The target is the AbiEi antitoxin C-terminal domain-containing protein from Microbacterium.

Target sequence: MSSAIKFPGDQLSIAELSAAALDGDVVPLGEGYVPTDAPETPWLRARSLAPMLAPAMAATHALAAWVWGALADSPATLTVQRATRQRQNIYPRARIVYRDGFVGDDDLVWFGDVAVTSIERTVADLARVRDIAAIRMMACTHPASIAGAIAWCSHHSRLSGASKASELLQRVGAELNPVENAS

Starting minibinder sequence: MYRRRYFPDLTPEEGRLFDRMVAALERWRANPDSEAGLESLFEWLDIFFELLRRYRARKRRRAQ

Co-folded model of the target and the binder:
């Protein structure tokens, strides 16, 4: 039911949508178009990725941060990981980066048939690749996200880079909130 | 208004579709995180793109 959202190509050609965009009727969103004044909720952003994502793949890292509203523009490269323990045959696609590793259900949010890493896992992943700018934007958009990601790292201490990620997150968190008691 | 911005030349049938579209958007705005809200958002998007398709086709014919 919720996966039945229709994006461009169902009623209008790409040429028709491009012309409508030039007239200001629609704007691009991910791989599709939406009305110019459409609310860009996480749901709409996630659904815009459906044509590009293979089944059982999750949006991660900066792509997930974009879904969660932390980034204004969709990343040029789309980072994904498996949402299932079974390895899948993946058709290579331009701009898609398939990272190794499985992401379990506890770390996923499903928007219809599109999986995205949870806010906490997204920030933990960004810390593991040291994307400080994206971490800051996630914290601005989701105020508890750094604390949640630190907790995530503590529950996954065996994961490579989790300790270093936690240290980075603690430093970034302190920088963003140096005087919590001031009012 | 949506009507003036997007769809200036609606037929009577399209006017009824437009009213459904606006109602669906308002239902979504009232309860955006629910399953019913998501269904309303889908209805809004479906009607919007159908009306857009019809409007763009008329606009193309008039330009010929």
């Amino acid at each position: 039911m919720s996966s039945a959202i229709k994006f461009p190509g169902d009623q209008l050609s790409i040429a028709e949508l491009s012309a409508a965009a030039l007239d200001g009727d629609v704007v691009p969103l991910g791989e599709g178009y939406v009305p110019t004044d459409a609310p860009e909720t996480p749901w709409l952003r996630a659904r815009s990725l459906a044509p590009m994502l293979a089944p059982a793949m999750a949006a991660t890292h900066a792509l997930a941060a974009w879904v969660w509203g932390a980034l204004a523009d969709s990343p040029a490269t789309l980072t994904v990981q498996r949402a299932t323990r079974q390895r899948q045959n993946i058709y290579p696609r331009a701009r898609i980066v398939y990272r190794d590793g499985f992401v379990g259900d506890d770390d996923l949010v499903w928007f219809g048939d599109v999986a995205v890493t949870s806010i906490e896992r997204t920030v933990a992943d960004l810390a593991r690749v040291r994307d400080i700018a994206a971490i800051r934007m996630m914290a601005c958009t989701h105020p508890a996200s750094i604390a949640g990601a630190i907790a995530w790292c503590s529950h996954h201490s065996r994961l490579s880079g989790a300790s270093k990620a936690s240290e980075l997150l603690q430093r970034v968190g302190a920088e963003l909130n140096p005087v919590e008691n001031a009012s | 208004m949506y009507r003036r911005r997007y769809f200036p030349d609606l037929t009577p049938e399209e006017g009824r579709l437009f009213d459904r579209m606006v109602a669906a958007l308002e239902r979504w705005r009232a309860n955006p995180d629910s399953e019913a809200g998501l269904e309303s958002l889908f209805e809004w998007l479906d009607i919007f793109f159908e009306l857009l398709r019809r409007y763009r086709a008329r606009k193309r014919r008039r330009a010929q």

Every structure and binding effect described here was predicted by computer, not measured.

The first step, W44Y+F49W, gave a far better predicted binder. Both positions lie in the binder's third helix. Phe49 had rested against the target's Val34 and Pro35. Trp49 kept those partners, reached the target's Lys6, Leu12, Leu17, Val26 and Tyr33, and hydrogen-bonded to the backbone of its Ala4. An indole offers more nonpolar surface than a phenyl ring, plus an NH donor, which plausibly suits this largely hydrophobic site.

Tyr44 stayed against the target's Pro35 and Ala38 but gave up the contact Trp44 had made with Pro39. Elsewhere, binder Phe48 picked up the target's Asp25, Leu52 and Arg53 drew away from its Leu12, and Arg56 lost a salt bridge to its Asp25. The new Trp49 contacts are the most visible explanation, though the swaps were not tested separately. Both were carried forward.

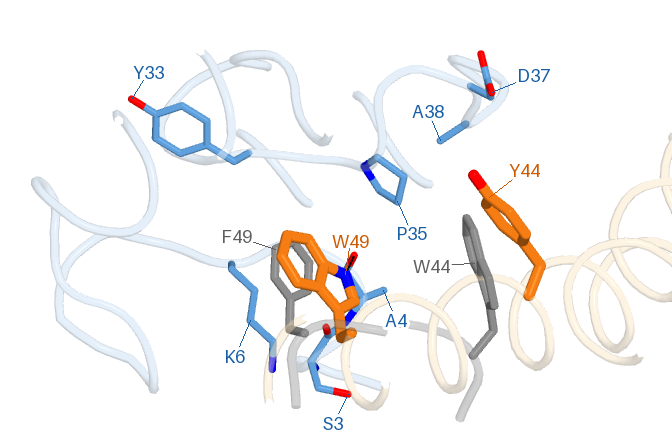
W44Y+F49W near target residues including Ala4, Lys6, Tyr33, Pro35 and Ala38, with old side chains in gray, new ones in orange and the target's residues in blue. These views use one predicted model apiece and draw its polar contacts as dashes; the text goes by what most predictions agree on, which may be fewer bonds.

Next came F48I+L52V, and predicted affinity fell sharply against the best design so far. In the third helix, Phe48 had covered the target's Asp25, Val26 and Pro35, while Leu52 only grazed its Leu12, Asp25 and Val26. The variant could not be placed reliably on the target, so its contacts are unknown. Both replacements are smaller and beta-branched, which might have left a gap at the interface or made the helix less stable.

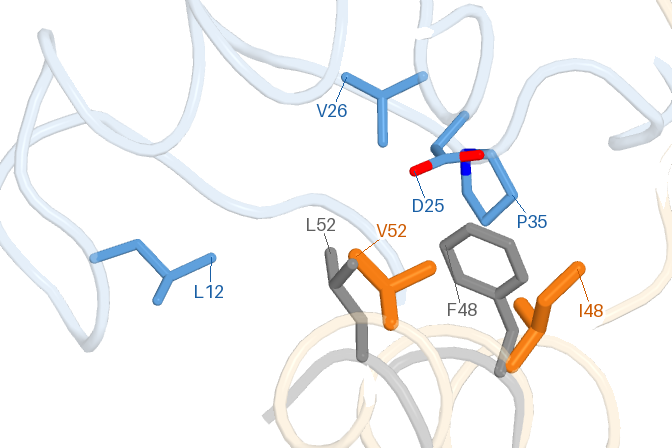
F48I+L52V beside the target's Leu12, Asp25, Val26 and Pro35.

With Y6S+R60Y, predicted binding was essentially unchanged, and the swaps were not kept. Tyr6, in the first helix, had lain against the target's Asp25 and Asp37 and hydrogen-bonded to both the side chain and backbone of Asp37. Serine merely brushed Asp25. Near the end of the third helix, Tyr60 had no lasting partner in place of Arg60's salt bridge to the target's Glu16. These polar contacts looked useful but seem to have added little, perhaps because water competes well for such groups.

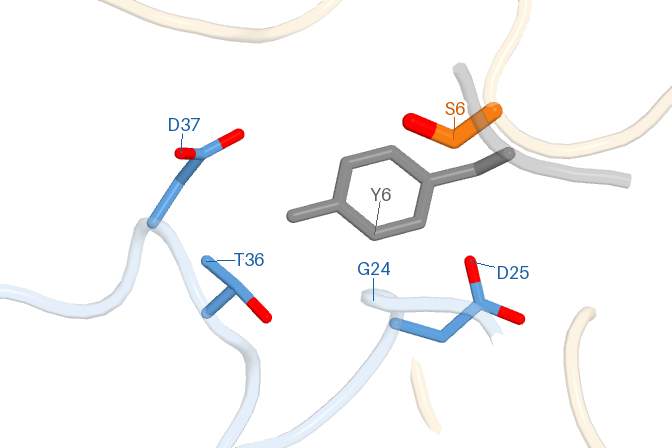
Y6S with the target's Gly24, Asp25, Thr36 and Asp37.

Y44L+L52M made a much poorer predicted binder, with no dependable bound structure to inspect. Leucine removed the ring that had sat on the target's Pro35 and Ala38, and aromatic faces often pair well with proline. Methionine replaced Leu52 with a longer, more flexible chain near the target's Leu12, Asp25 and Val26. Either swap could have been responsible.

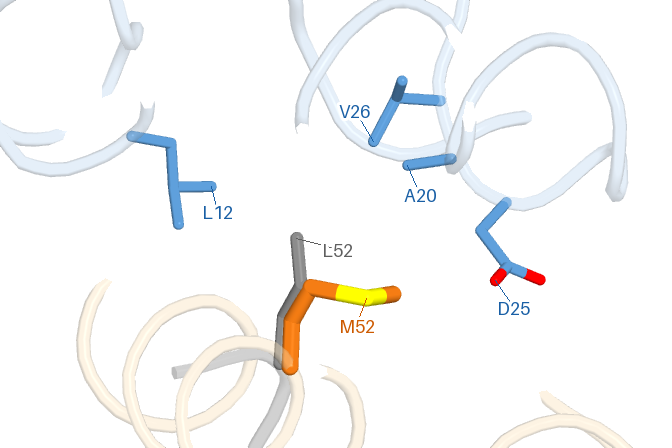
L52M near the target's Leu12, Ala20, Asp25 and Val26.

Predicted binding was also far weaker after R5W+L52V, and the binder's position became uncertain. Arg5, in the first helix, had formed a salt bridge with the target's Asp37, which tryptophan cannot do. This was another large loss involving Leu52, raising the suspicion that it mattered more than its light contacts implied, although it had always changed alongside something else.

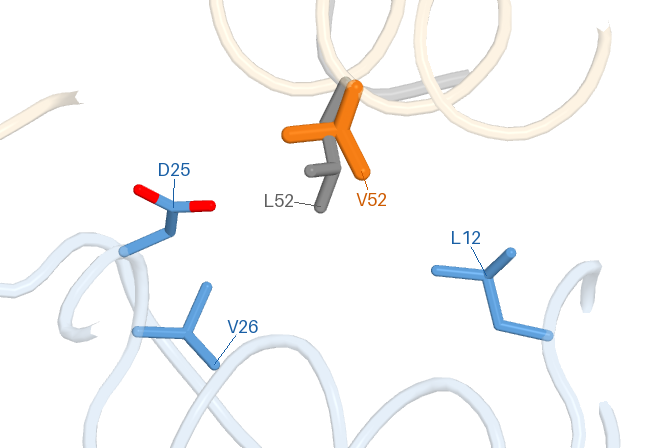
L52V next to the target's Leu12, Asp25 and Val26.

The step R5G+D46H left predicted affinity about where it was, and neither swap was adopted. Gly5 lost the salt bridge to the target's Asp37 and only skimmed its Asp25. His46, in the third helix, stayed in marginal contact with the target's Ser3, as Asp46 had been. The Arg5 salt bridge therefore looked dispensable, which points to Val52 or the bulk of Trp5 as the trouble in the previous step.

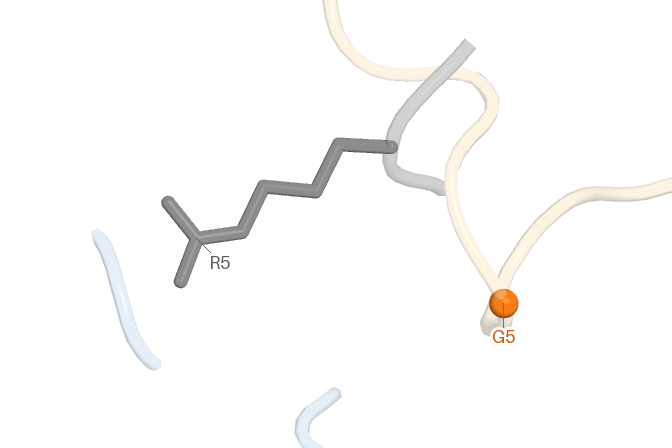
R5G, with the old binder laid onto the new pose and no target residue close enough to be drawn.

W49I+R60H reduced predicted binding greatly and left no trustworthy pose. Isoleucine is hydrophobic, but it has neither the indole's reach across the target's Leu12, Leu17, Val26 and Tyr33 nor a side-chain donor for the backbone of its Ala4. Since Arg60's salt bridge to the target's Glu16 had already been removed without evident cost, losing Trp49 was the likelier cause.

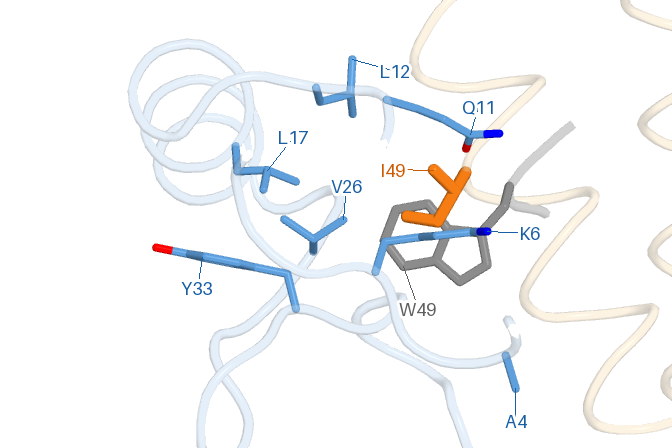
W49I among target residues including Ala4, Lys6, Leu12, Leu17, Val26 and Tyr33.

After Y44L+F48M, predicted affinity dropped steeply, and again no bound arrangement could be trusted. Tyr44 and Phe48 sit one helical turn apart, and both had leaned on the target's Pro35, with Tyr44 extending to its Ala38 and Phe48 to its Asp25 and Val26. The replacements were nonpolar, so the result suggests that at least one of these sites needs the size or flat shape of a ring.

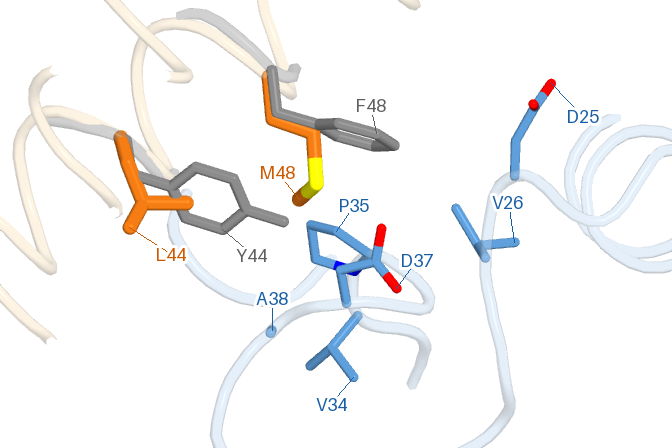
Y44L+F48M, laid onto the earlier design's pose, with target residues including Asp25, Val26, Pro35 and Ala38.

F42I+D46E produced a better predicted binder. In the third helix, Phe42 had touched the target's Met1 and Trp43, whereas Ile42 kept only Trp43. Glu46, like Asp46, made just a glancing contact with the target's Ser3, and binder Trp49 slipped off the target's Pro35. These contacts do not explain the gain. Glutamate generally suits a helix better than aspartate, and isoleucine might fit more comfortably against Trp43, but both ideas are conjecture. The pair joined W44Y+F49W in the best design so far.

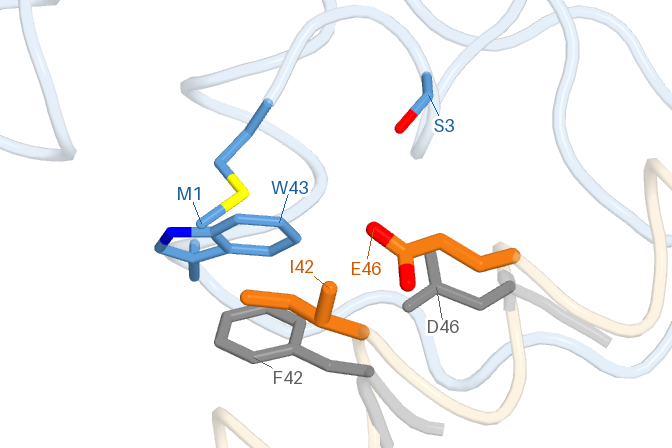
F42I+D46E with the target's Met1, Ser3 and Trp43.

For L25Y+W28H, both in the second helix, predicted binding stayed about level with that new best design. Tyr25 lay against the target's Pro39 as Leu25 had. The smaller His28 kept Pro39 but lost Trp28's contact with the target's Thr41, while binder Leu41 gained one with the target's Trp43. This patch seemed to accept different side chains as long as Pro39 stayed covered. The swaps were set aside.

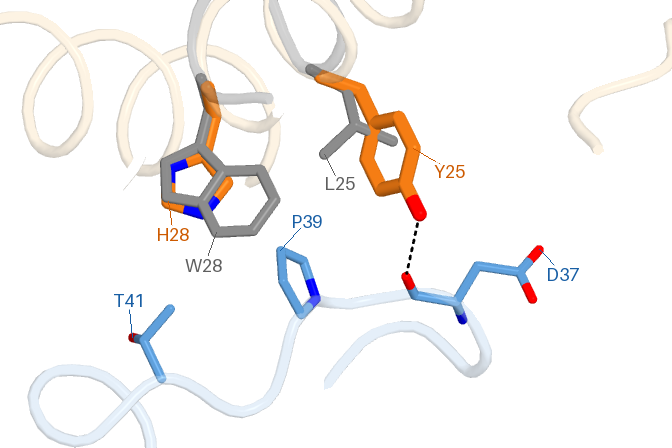
L25Y+W28H beside the target's Asp37, Pro39 and Thr41.

L25Y+Y55V likewise made no real difference to predicted affinity and was not retained. Tyr25 again met the target's Pro39. In the third helix, Tyr55 had only brushed the target's Asp25, and valine made no persistent contact. Binder Arg56 gained a contact with the target's Ala20 and a salt bridge to its Asp25, while Lys59 lost its bridge to the target's Asp23. Those shifts may have offset each other, or may simply have counted for little.

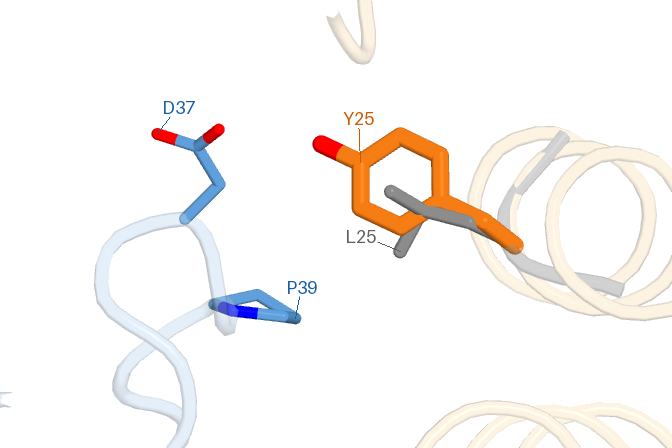
L25Y with the target's Asp37 and Pro39.

Predicted binding was about the same with N31D+Y55V, so the best design so far stood. Position 31 lies in a binder loop and had no regular target partner as either asparagine or aspartate. Val55 again gave up the faint contact with the target's Asp25. Binder Arg56 once more reached the target's Ala20 and Asp25, and Tyr6 added a contact with its Thr36. Extra contacts in a model evidently need not mean stronger predicted binding.

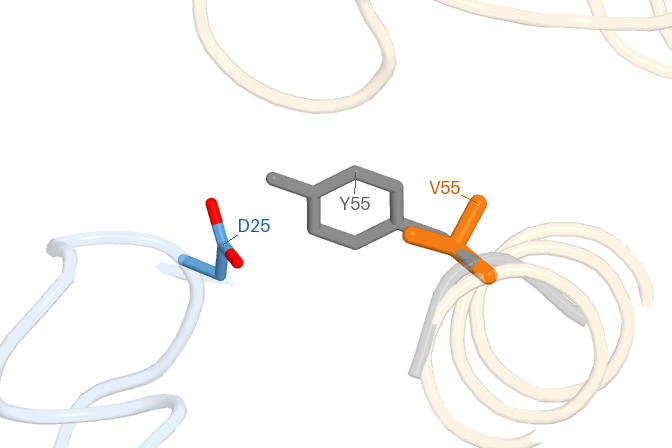
Y55V near the target's Asp25.

Combining L25Y+N31D gave neither a better nor a poorer predicted binder, and it too was dropped. This time Tyr25 only grazed the target's Asp37 and Pro39, and Asp31 still had no lasting contact. Every pairing of L25Y, N31D and Y55V had now been roughly neutral, which makes it unlikely that a helpful swap was being masked by a harmful one.

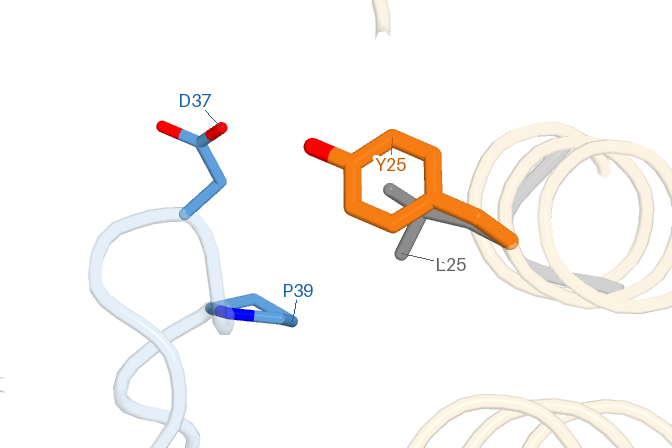
L25Y alongside the target's Asp37 and Pro39.

With Y44W+K59Q, predicted binding was weaker. The restored Trp44 touched the target's Pro35 and Ala38, just as tyrosine had, and binder Trp49 regained Pro35. Gln59, late in the third helix, lost lysine's salt bridge to the target's Asp23 and found no replacement. That lost charge pair is the visible change, but it had also disappeared with L25Y+Y55V at no net cost, so a less suitable fit of the bulkier ring at position 44 was also possible.

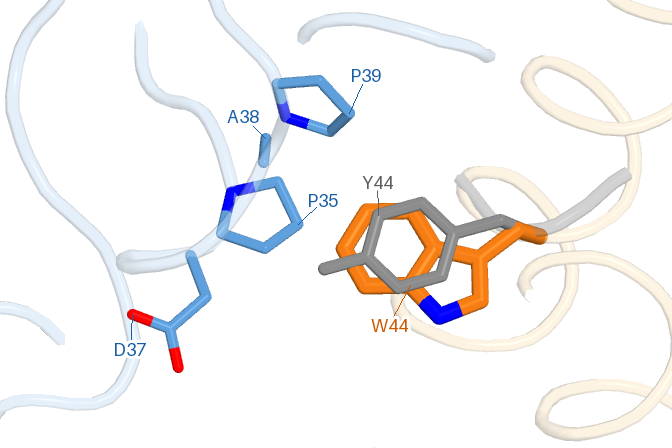
Y44W against the target's Pro35, Asp37, Ala38 and Pro39.

Y44F+W49P sent predicted affinity far down, and the complex could not be modelled with confidence. Phe44 removed only a hydroxyl from the ring by the target's Pro35 and Ala38. Pro49 was much more drastic, taking away the indole's broad packing and its hydrogen bond to the target's Ala4 while putting a helix breaker in the middle of the third helix. Proline is the natural suspect, so this step says little about phenylalanine at position 44.

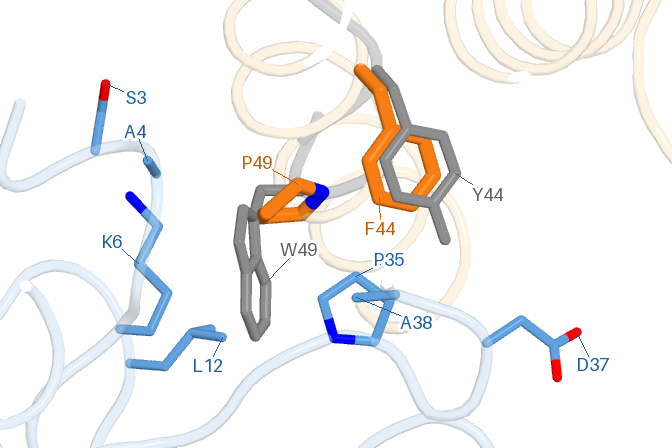
Y44F+W49P, laid onto the earlier design's pose, with target residues including Ala4, Lys6, Leu12, Pro35 and Ala38.

The swaps L45N+E46Q yielded a far poorer predicted binder that had no reliable placement. Leu45, in the third helix, had nestled against the target's Ala4 and Pro35. Asparagine would put a polar amide against those nonpolar groups, and it is also a weaker helix former. Glu46 had scarcely reached the target's Ser3, and histidine had been tolerated at that position earlier, so the loss of Leu45 probably mattered more.

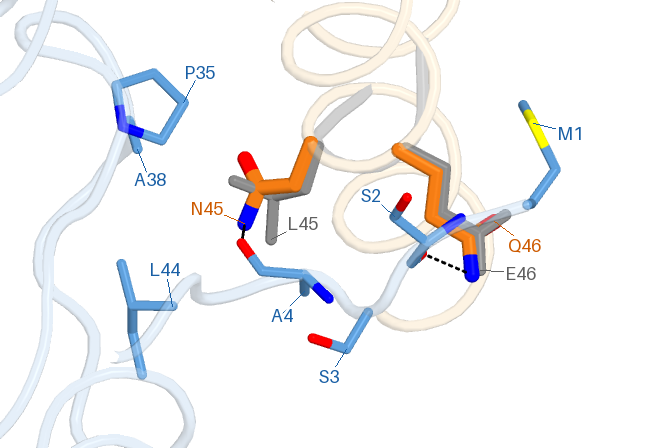
L45N+E46Q near target residues including Ser3, Ala4, Pro35 and Ala38.

Predicted binding was heavily reduced by Y2L+F48E, again without a credible bound structure. Tyr2, in the first helix, had by then only a slight contact with the target's Asp37. Glu48, however, replaced the ring over the target's Val26 and Pro35 with a negative charge close to its Asp25. Lost packing and charge repulsion could both have contributed, and the packing explanation also fits the variants carrying Ile48 and Met48.

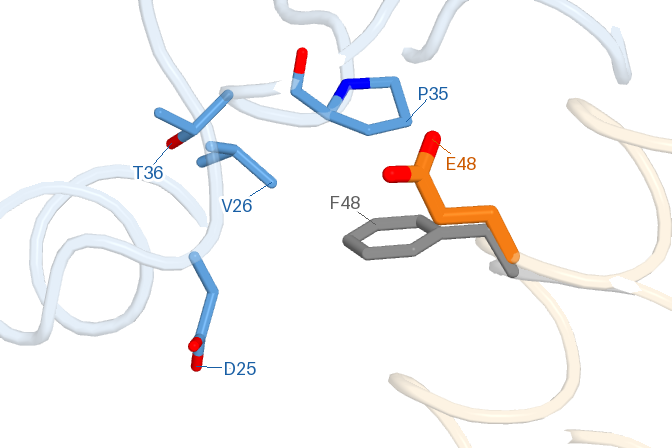
F48E, laid onto the earlier design's pose, beside the target's Asp25, Val26, Pro35 and Thr36.

Y2G+K59H left predicted binding practically unchanged and was not carried forward. Gly2 lost the slight contact with the target's Asp37, and His59 lost the salt bridge to its Asp23. Tolerance of glycine at position 2 supports Glu48 as the problem in the previous step. The apparent dispensability of Lys59 also shifts suspicion toward Trp44 in Y44W+K59Q, although glutamine and histidine need not behave alike.

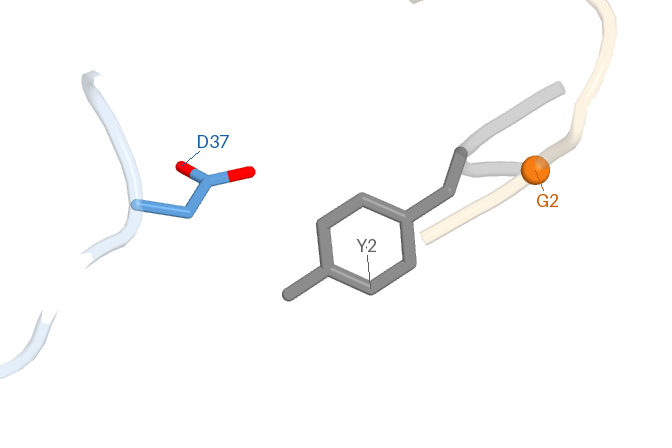
Y2G near the target's Asp37.

The best design overall carried F42I+W44Y+D46E+F49W. It was a far better predicted binder than the starting design, with a confidently modelled interface.

Final sequence: MYRRRYFPDLTPEEGRLFDRMVAALERWRANPDSEAGLESLIEYLEIFWELLRRYRARKRRRAQ

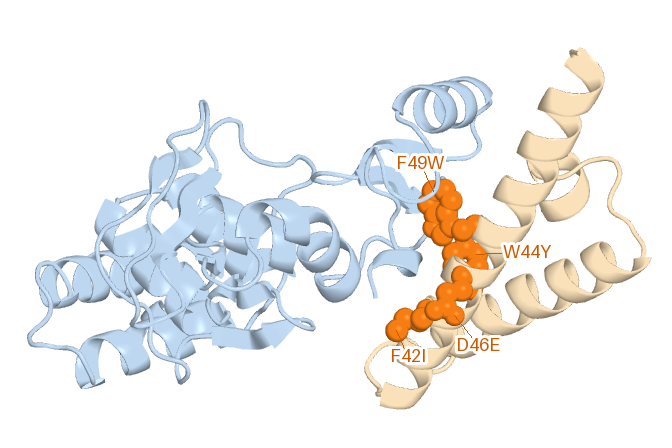
The whole final complex, with the target in pale blue, the binder in pale orange and the side chains that differ from the start as orange spheres.

For this target, the predictions favor a hydrophobic, aromatic-rich face on the binder's third helix. They favor tryptophan at position 49, packed among the target's Lys6, Leu12, Leu17, Val26, Tyr33 and Val34 and hydrogen-bonded to the backbone of its Ala4. Around the target's Pro35, they favor Tyr44, Leu45 and Phe48 on the binder. Binder Leu52, which finished against the target's Ala20 and Asp25, also looks worth keeping, and Ile42 by the target's Trp43 was favorable together with Glu46. Because all swaps came in pairs, these individual preferences remain inferences.

There appears to be more freedom at binder positions 2, 5, 6, 25, 28, 31, 55, 59 and 60, where at least one replacement was tolerated, even when it removed a hydrogen bond or a salt bridge to the target's Glu16, Asp23 or Asp37. The predictions argue against trading the rings at 44, 48 and 49 for aliphatic side chains, putting polar or acidic groups at 45 or 48, using valine or methionine at 52, or interrupting the third helix with proline.